A glutamate sits beside an arginine at the edge of a largely hydrophobic patch on the target, a DNA-directed RNA polymerase sigma-70 factor from Bacteroidota. A 65-residue minibinder lays two helices across this patch. All structures and effects on binding described here are computed, not measured.

Target sequence: MQPLAAIQERISCGDEQALAELCRLLHRKLEQFAHTLVRSRELAEEIVEDVFVKLWYNRQHITTIDNLSVYLYVAVKNQSLNTLSRKAKELVTASYDQLDITLTHTTADPHDQLVSAEMMQRMYDVVEALPPRCKMIFKLIREDGLSYKEVASILSISVNTIDAQMAIAVKRIAAALELTRPQKLF

Starting binder: SLMTRQEVIDTLGELYDAVAAAMAADRKIRAGEGSLAENKRRARYYFERARRLYQRVKAQAELQQ

Predicted structure:
Amino acid sequence: MQPLAAIQERISCGDEQALAELCRLLHRKLEQFAHTLVRSRELAEEIVEDVFVKLWYNRQHITTIDNLSVYLYVAVKNQSLNTLSRKAKELVTASYDQLDITLTHTTADPHDQLVSAEMMQRMYDVVEALPPRCKMIFKLIREDGLSYKEVASILSISVNTIDAQMAIAVKRIAAALELTRPQKLF
Amino acid sequence: SLMTRQEVIDTLGELYDAVAAAMAADRKIRAGEGSLAENKRRARYYFERARRLYQRVKAQAELQQ
Repeated sequence: MQPLAAIQERISCGDEQALAELCRLLHRKLEQFAHTLVRSRELAEEIVEDVFVKLWYNRQHITTIDNLSVYLYVAVKNQSLNTLSRKAKELVTASYDQLDITLTHTTADPHDQLVSAEMMQRMYDVVEALPPRCKMIFKLIREDGLSYKEVASILSISVNTIDAQMAIAVKRIAAALELTRPQKLF
Repeated sequence: SLMTRQEVIDTLGELYDAVAAAMAADRKIRAGEGSLAENKRRARYYFERARRLYQRVKAQAELQQ
């Protein structure tokens, strides 16, 4: 897998395969991020596709972007906020779709009860039940692999705020794992 | 020796990562995506890693009783 800088240069030269590689790398992550904002899978997909289309049309300037991942997350955030503002004016009904948590059970040996399907379900349920800002920060760090500095830039918050939110998330995970007095771990 | 606060935070984060990776491999197995043998090895590896990380945090919590 090529580093993003190499993919970025190829895109600037009109290489459509490089754009496809970038999409395979980031599309799902960006769509999940957009979904945390717009709460609609359809809108989230449209937003991410629009961002990639715009990136392609401006591809000759792509090498001037220092961190392409951060740029794309910021673009998705901005497009999501614009969509929410427009949707609020156009829609009368408020519809809140809960994320459908479809968890696949492990094929692990039944005697391996310490890390079981039930424990994994509890971890996912705890993360999904986090306050929205806390959940978004946690997922950007752990699932998307972004650094604290990158998330701070994307969300326009301090690294200290991210530290605090990560500690909250981890404390709730520890409690879900039924560890004795999880607050003493911190 | 006892883990520091930051080491506990990092270990619980790694536990979450291992669980997520195991479940992602299992999802690919169920969907028939990629190599079955490779995805089975990945699922087993990350479940075992999750078990080890859990044991470390559990041992730390028990030492503080």

Each trial makes one substitution in the binder and is compared with the current lead, the best design up to that point.

Q: Binder F47, in helix 2, rests against target M120. What does F47R do?

A: The modelled interaction gets stronger, and F47R is carried forward. Arginine lies against the same methionine, so the contacts do not explain the gain.

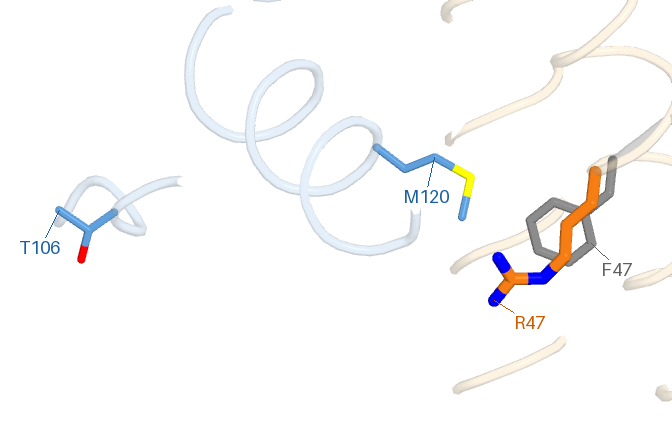
F47R near target T106 and M120, with the old side chain in gray, the new one in orange and target residues in blue. These views use one predicted model apiece and draw its polar contacts as dashes; the text follows the consensus of the predictions, so the two can differ.

Q: Binder A22, in helix 1, only grazes target M120. How does A22V fare?

A: It is predicted to improve binding and joins the current lead. Valine packs against M120, probably because its two extra methyl groups span a gap that alanine leaves. Binder R47 loses its contact with that methionine, while binder V57 gains one with target L185.

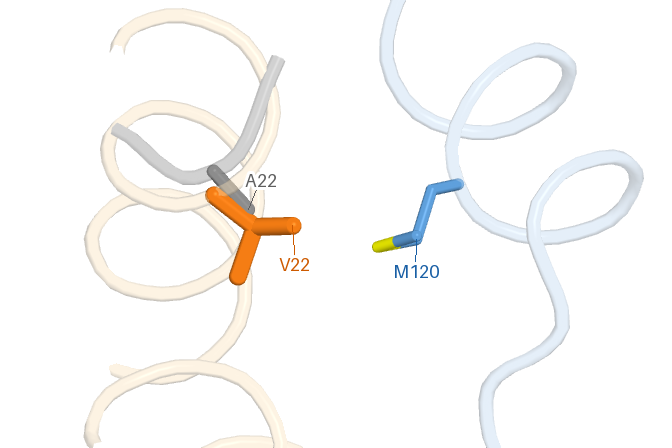
A22V beside target M120.

Q: In helix 1, binder I9 sits against target A167, V170 and F186. What follows from I9H?

A: A predicted loss, so isoleucine stays. Histidine keeps only the V170 contact, and among other shifts, binder R5 loses its salt bridge to target D163. A flat, polar ring likely suits this nonpolar surface less well than a branched hydrocarbon.

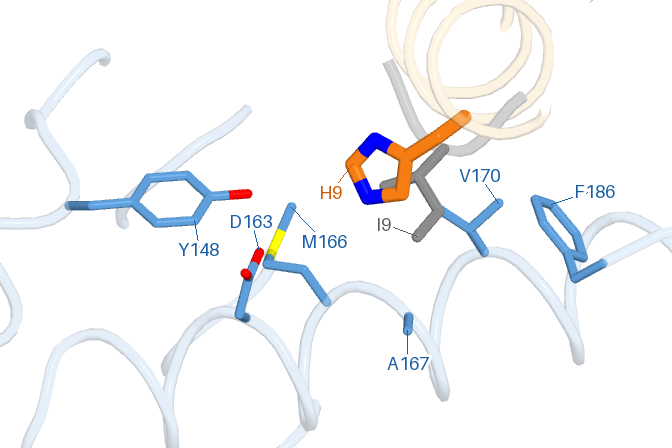
I9H among target D163, A167, V170 and F186.

Q: Binder Y16, in helix 1, touches target M123, V127, F138, R142 and E143, and hydrogen-bonds to that glutamate. What happens with Y16F?

A: The variant is predicted to bind far more weakly and is dropped. It cannot be placed reliably on the target. Phenylalanine lacks only the hydroxyl, which suggests that the hydrogen bond to E143 helps anchor the binder.

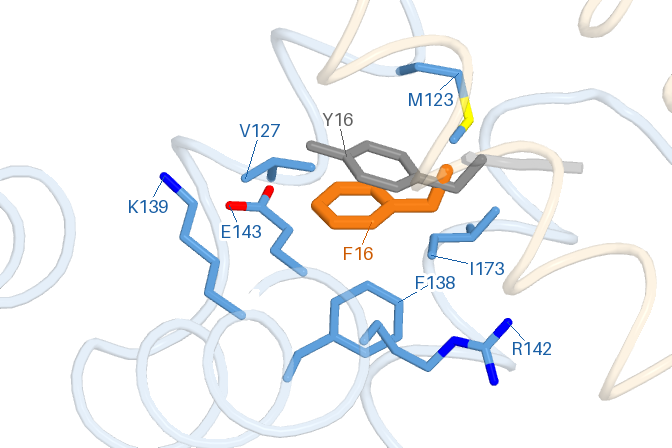
Y16F with target M123, V127, F138, R142 and E143.

Q: What if Y16V puts a small, branched side chain among those same target residues?

A: This is expected to hurt badly, and tyrosine remains. No dependable binding arrangement emerges. Valine gives up both the hydroxyl and the ring, so it presumably loses packing as well as the hydrogen bond.

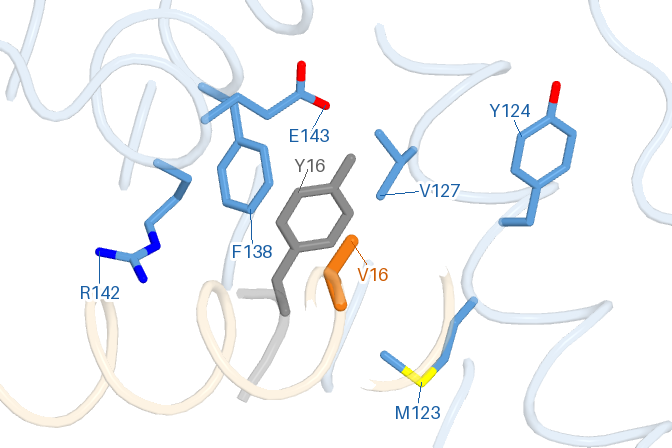
Y16V with target M123, Y124, V127, F138 and E143.

Q: Binder K58, in helix 2, leans on target L179. Does K58I alter the prediction?

A: Hardly, and the current lead stands. Isoleucine only brushes L179, and binder V57 and A61 lose touch with target L185, as does binder Y16 with target R142. Greater hydrophobicity seems to offer little when the side chain falls short of its partner.

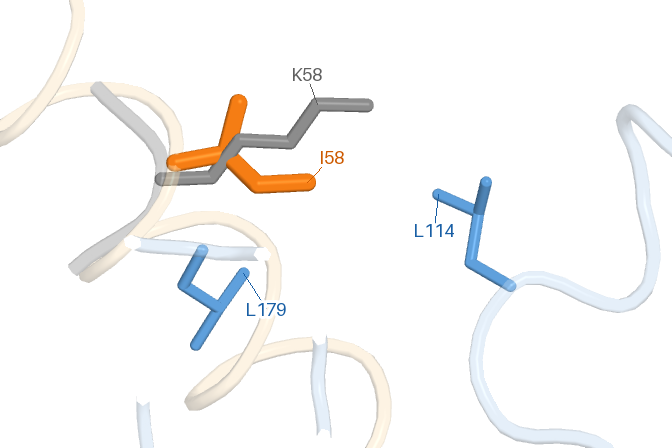
K58I near target L114 and L179.

Q: Binder Q55, also in helix 2, contacts target L114. What comes of Q55F?

A: Predicted binding is about the same, so glutamine is kept. The ring meets L114 and finds no further partner, which may be why the added bulk brings no benefit.

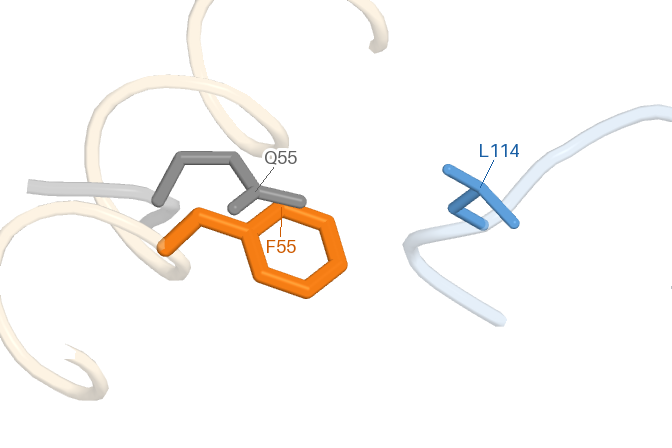
Q55F beside target L114.

Q: Binder L12, in helix 1, packs against target V170. What is the effect of L12Y?

A: A large predicted gain makes this variant the current lead. Tyrosine retains V170 and also reaches target I173, A174 and L179, so its ring probably fills a hydrophobic space that leucine only partly occupies. Binder I9 picks up target M166, and binder A61 picks up L179. The gain comes despite the loss of the backbone hydrogen bond from binder G13 to target R142 and some packing against target L185.

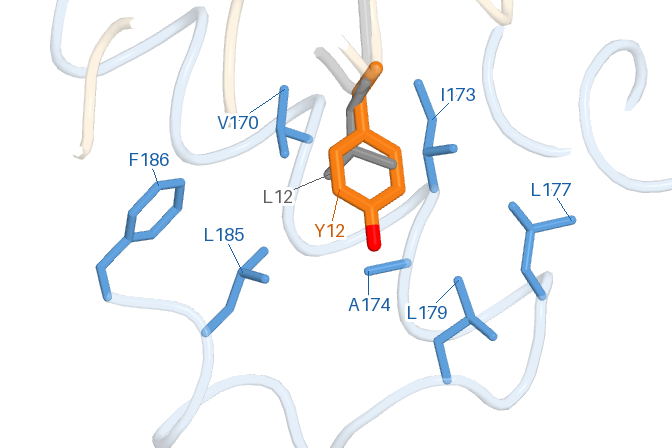
L12Y among target V170, I173, A174 and L179.

Q: Near the end of helix 2, binder Q64 hydrogen-bonds to the backbone of target K184 and L185. How does Q64D compare?

A: The modelled interaction holds steady, and the substitution is not adopted. Aspartate bonds to the backbone of target Q183 instead, while binder R5 takes over the bonds to K184 and L185. Helix 1 loses its packing against target F186. This target loop appears to allow alternative arrangements of similar worth.

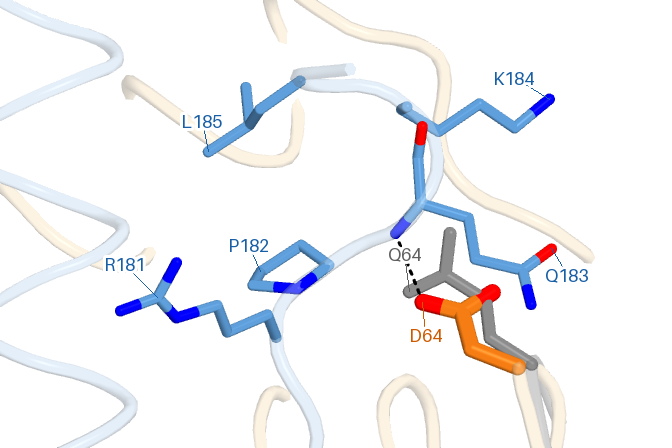
Q64D alongside target residues R181 to L185.

Q: Binder V19, in helix 1, nestles against target M120 and M123. What does V19P do?

A: It is predicted to impair binding severely and is set aside. The complex is too uncertain for contacts to be read. Proline has no backbone amide hydrogen to donate, so it likely distorts the helix that also presents binder Y12 and Y16.

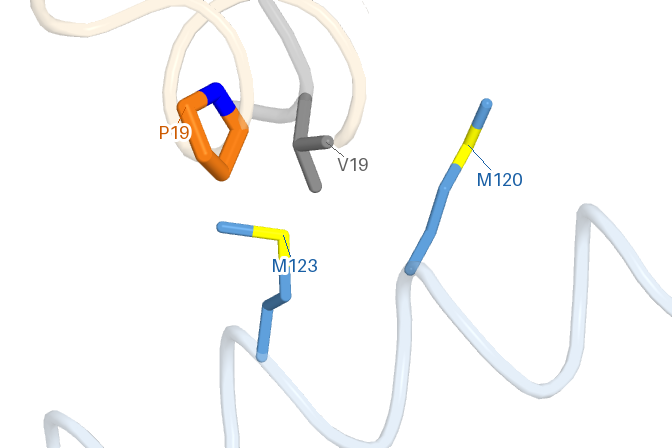
V19P laid onto the earlier design's pose, beside target M120 and M123.

Q: And V19E, at the same position facing target M120 and M123?

A: The modelled interaction gets weaker, so valine stays. Glutamate hydrogen-bonds to target S116 and still touches M120, but loses M123. The new bond probably cannot repay the lost packing and the cost of placing a charge beside methionines.

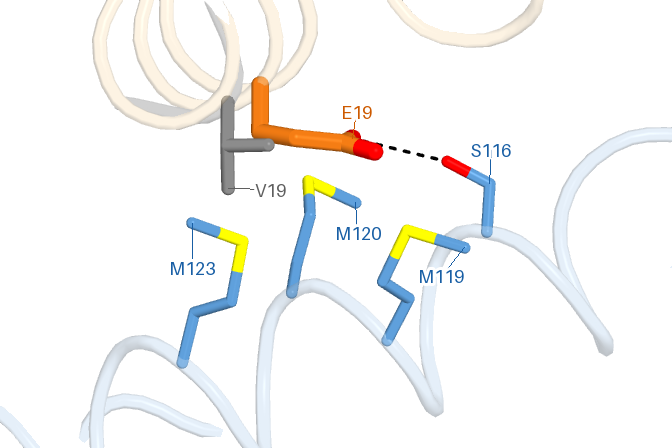
V19E with target S116, M119, M120 and M123.

Q: Binder E14, in helix 1, makes glancing contact with target R142. What happens when E14R reverses its charge?

A: Little changes in predicted binding, and glutamate is retained. Arginine likewise only skims R142, while binder Y54 gains a contact with target V115. Position 14 may be too peripheral for its charge to matter much.

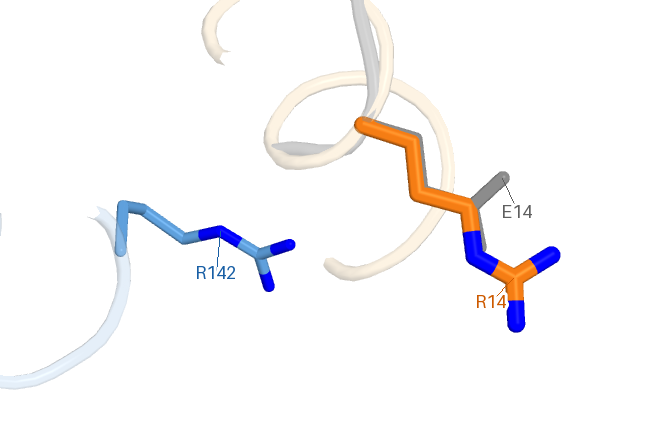
E14R near target R142.

Q: Early in helix 1, binder Q6 just reaches target Y148 and D163. How does Q6R fare?

A: It is expected neither to help nor to hurt, and is left out. Arginine settles against Y148, while binder Q64 loses its bond to the backbone of target L185. These changes may cancel, or both may be minor.

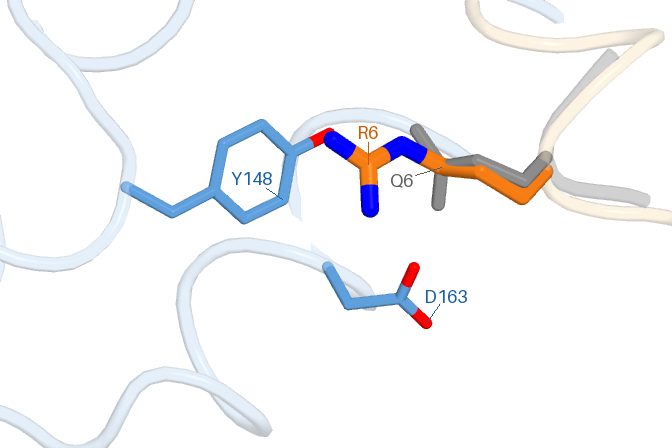
Q6R near target Y148 and D163.

Q: Binder R51, in helix 2, lightly touches target Q113. What if R51G removes the side chain?

A: The prediction is essentially level, leaving the current lead in place. Glycine has marginal contact with target V115, against which binder Y54 now packs. The arginine apparently adds little to the interface.

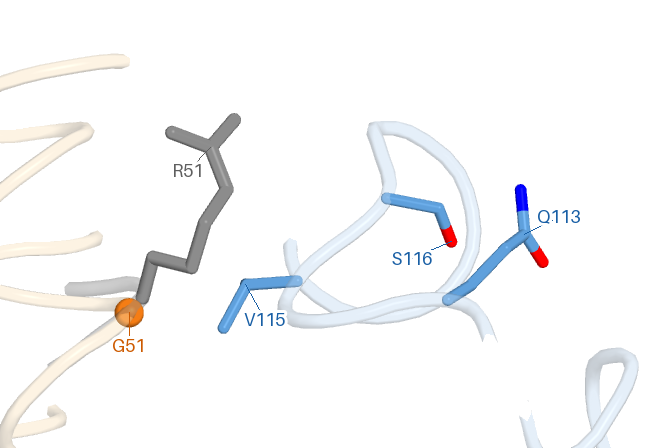
R51G with target Q113, V115 and S116.

Q: Binder Y54, in helix 2, lies across target M119, L177 and L179. What results from Y54V?

A: The variant is predicted to bind about as tightly and is not taken up. Valine trades those partners for target L114, which binder K58 now touches too. Binder A61 leaves L179, and binder Q64 loses its bond to target L185. The new packing may compensate, though the contacts alone do not settle this.

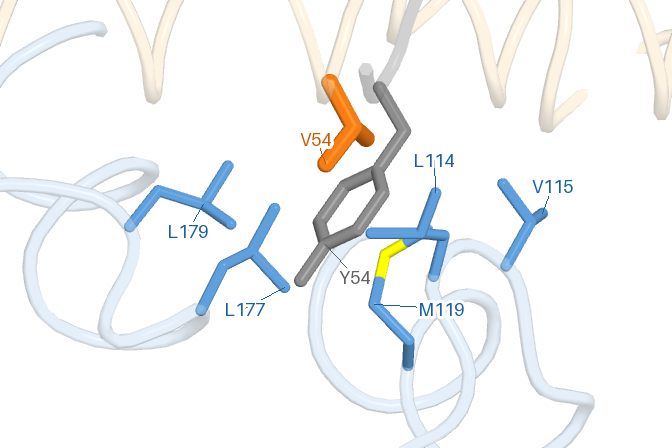
Y54V among target L114, M119, L177 and L179.

Q: Binder Q64 bonds to the backbone of target K184 and L185. What does Q64W bring?

A: No appreciable predicted change, so glutamine stays. Tryptophan rests on target P182 and K184. Binder R5 and Q65 form hydrogen bonds to target L185 and T180 respectively, while binder Y54 loses target L179. As with aspartate, one set of loop contacts seems to replace another.

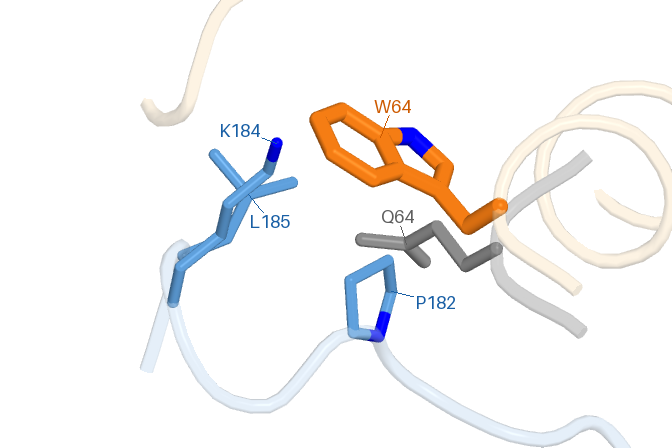
Q64W beside target P182, K184 and L185.

Q: In the current lead, binder Y16 contacts target M123, V127 and F138 and hydrogen-bonds to target E143. How does Y16L compare?

A: The predicted loss is large, and tyrosine is kept. The leucine variant has no trustworthy placement on the target. Phenylalanine, valine and leucine are all hydrophobic, but none can bond to E143, so the missing hydroxyl is the likeliest shared cause.

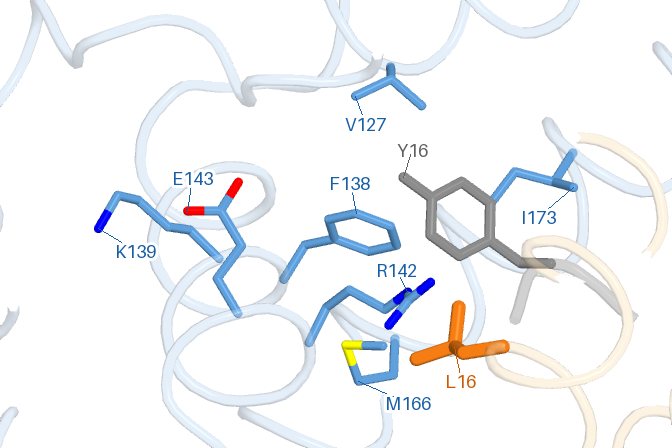
Y16L with target V127, F138, R142 and E143.

The best design overall combines L12Y/A22V/F47R and is predicted to bind far more tightly than the starting binder.

Final binder: SLMTRQEVIDTYGELYDAVAAVMAADRKIRAGEGSLAENKRRARYYRERARRLYQRVKAQAELQQ

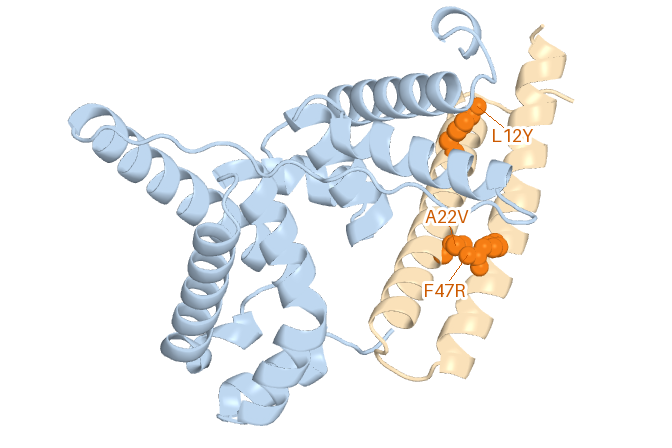
The final complex, with the target in pale blue, the binder in pale orange and the side chains of L12Y/A22V/F47R as orange spheres.

The predictions favor an interface carried mainly by binder helix 1. They call for tyrosine at position 16, pairing its hydroxyl with target E143, and a large ring such as tyrosine at 12, covering target V170, I173, A174 and L179. Branched nonpolar side chains suit position 9, against target A167 and V170, and positions 19 and 22, against the target's methionines. Binder R5 and D17 add salt bridges to target D163 and R142, although no trial tests them directly.

On helix 2, arginine is preferred to phenylalanine at 47, for reasons the contacts leave open. The substitutions tried at binder positions 51, 54, 55, 58 and 64, like those at 6 and 14 in helix 1, make little predicted difference. The changes to avoid, by these predictions, are removing the hydroxyl at 16, placing proline or a negative charge at 19, and putting a polar ring at 9.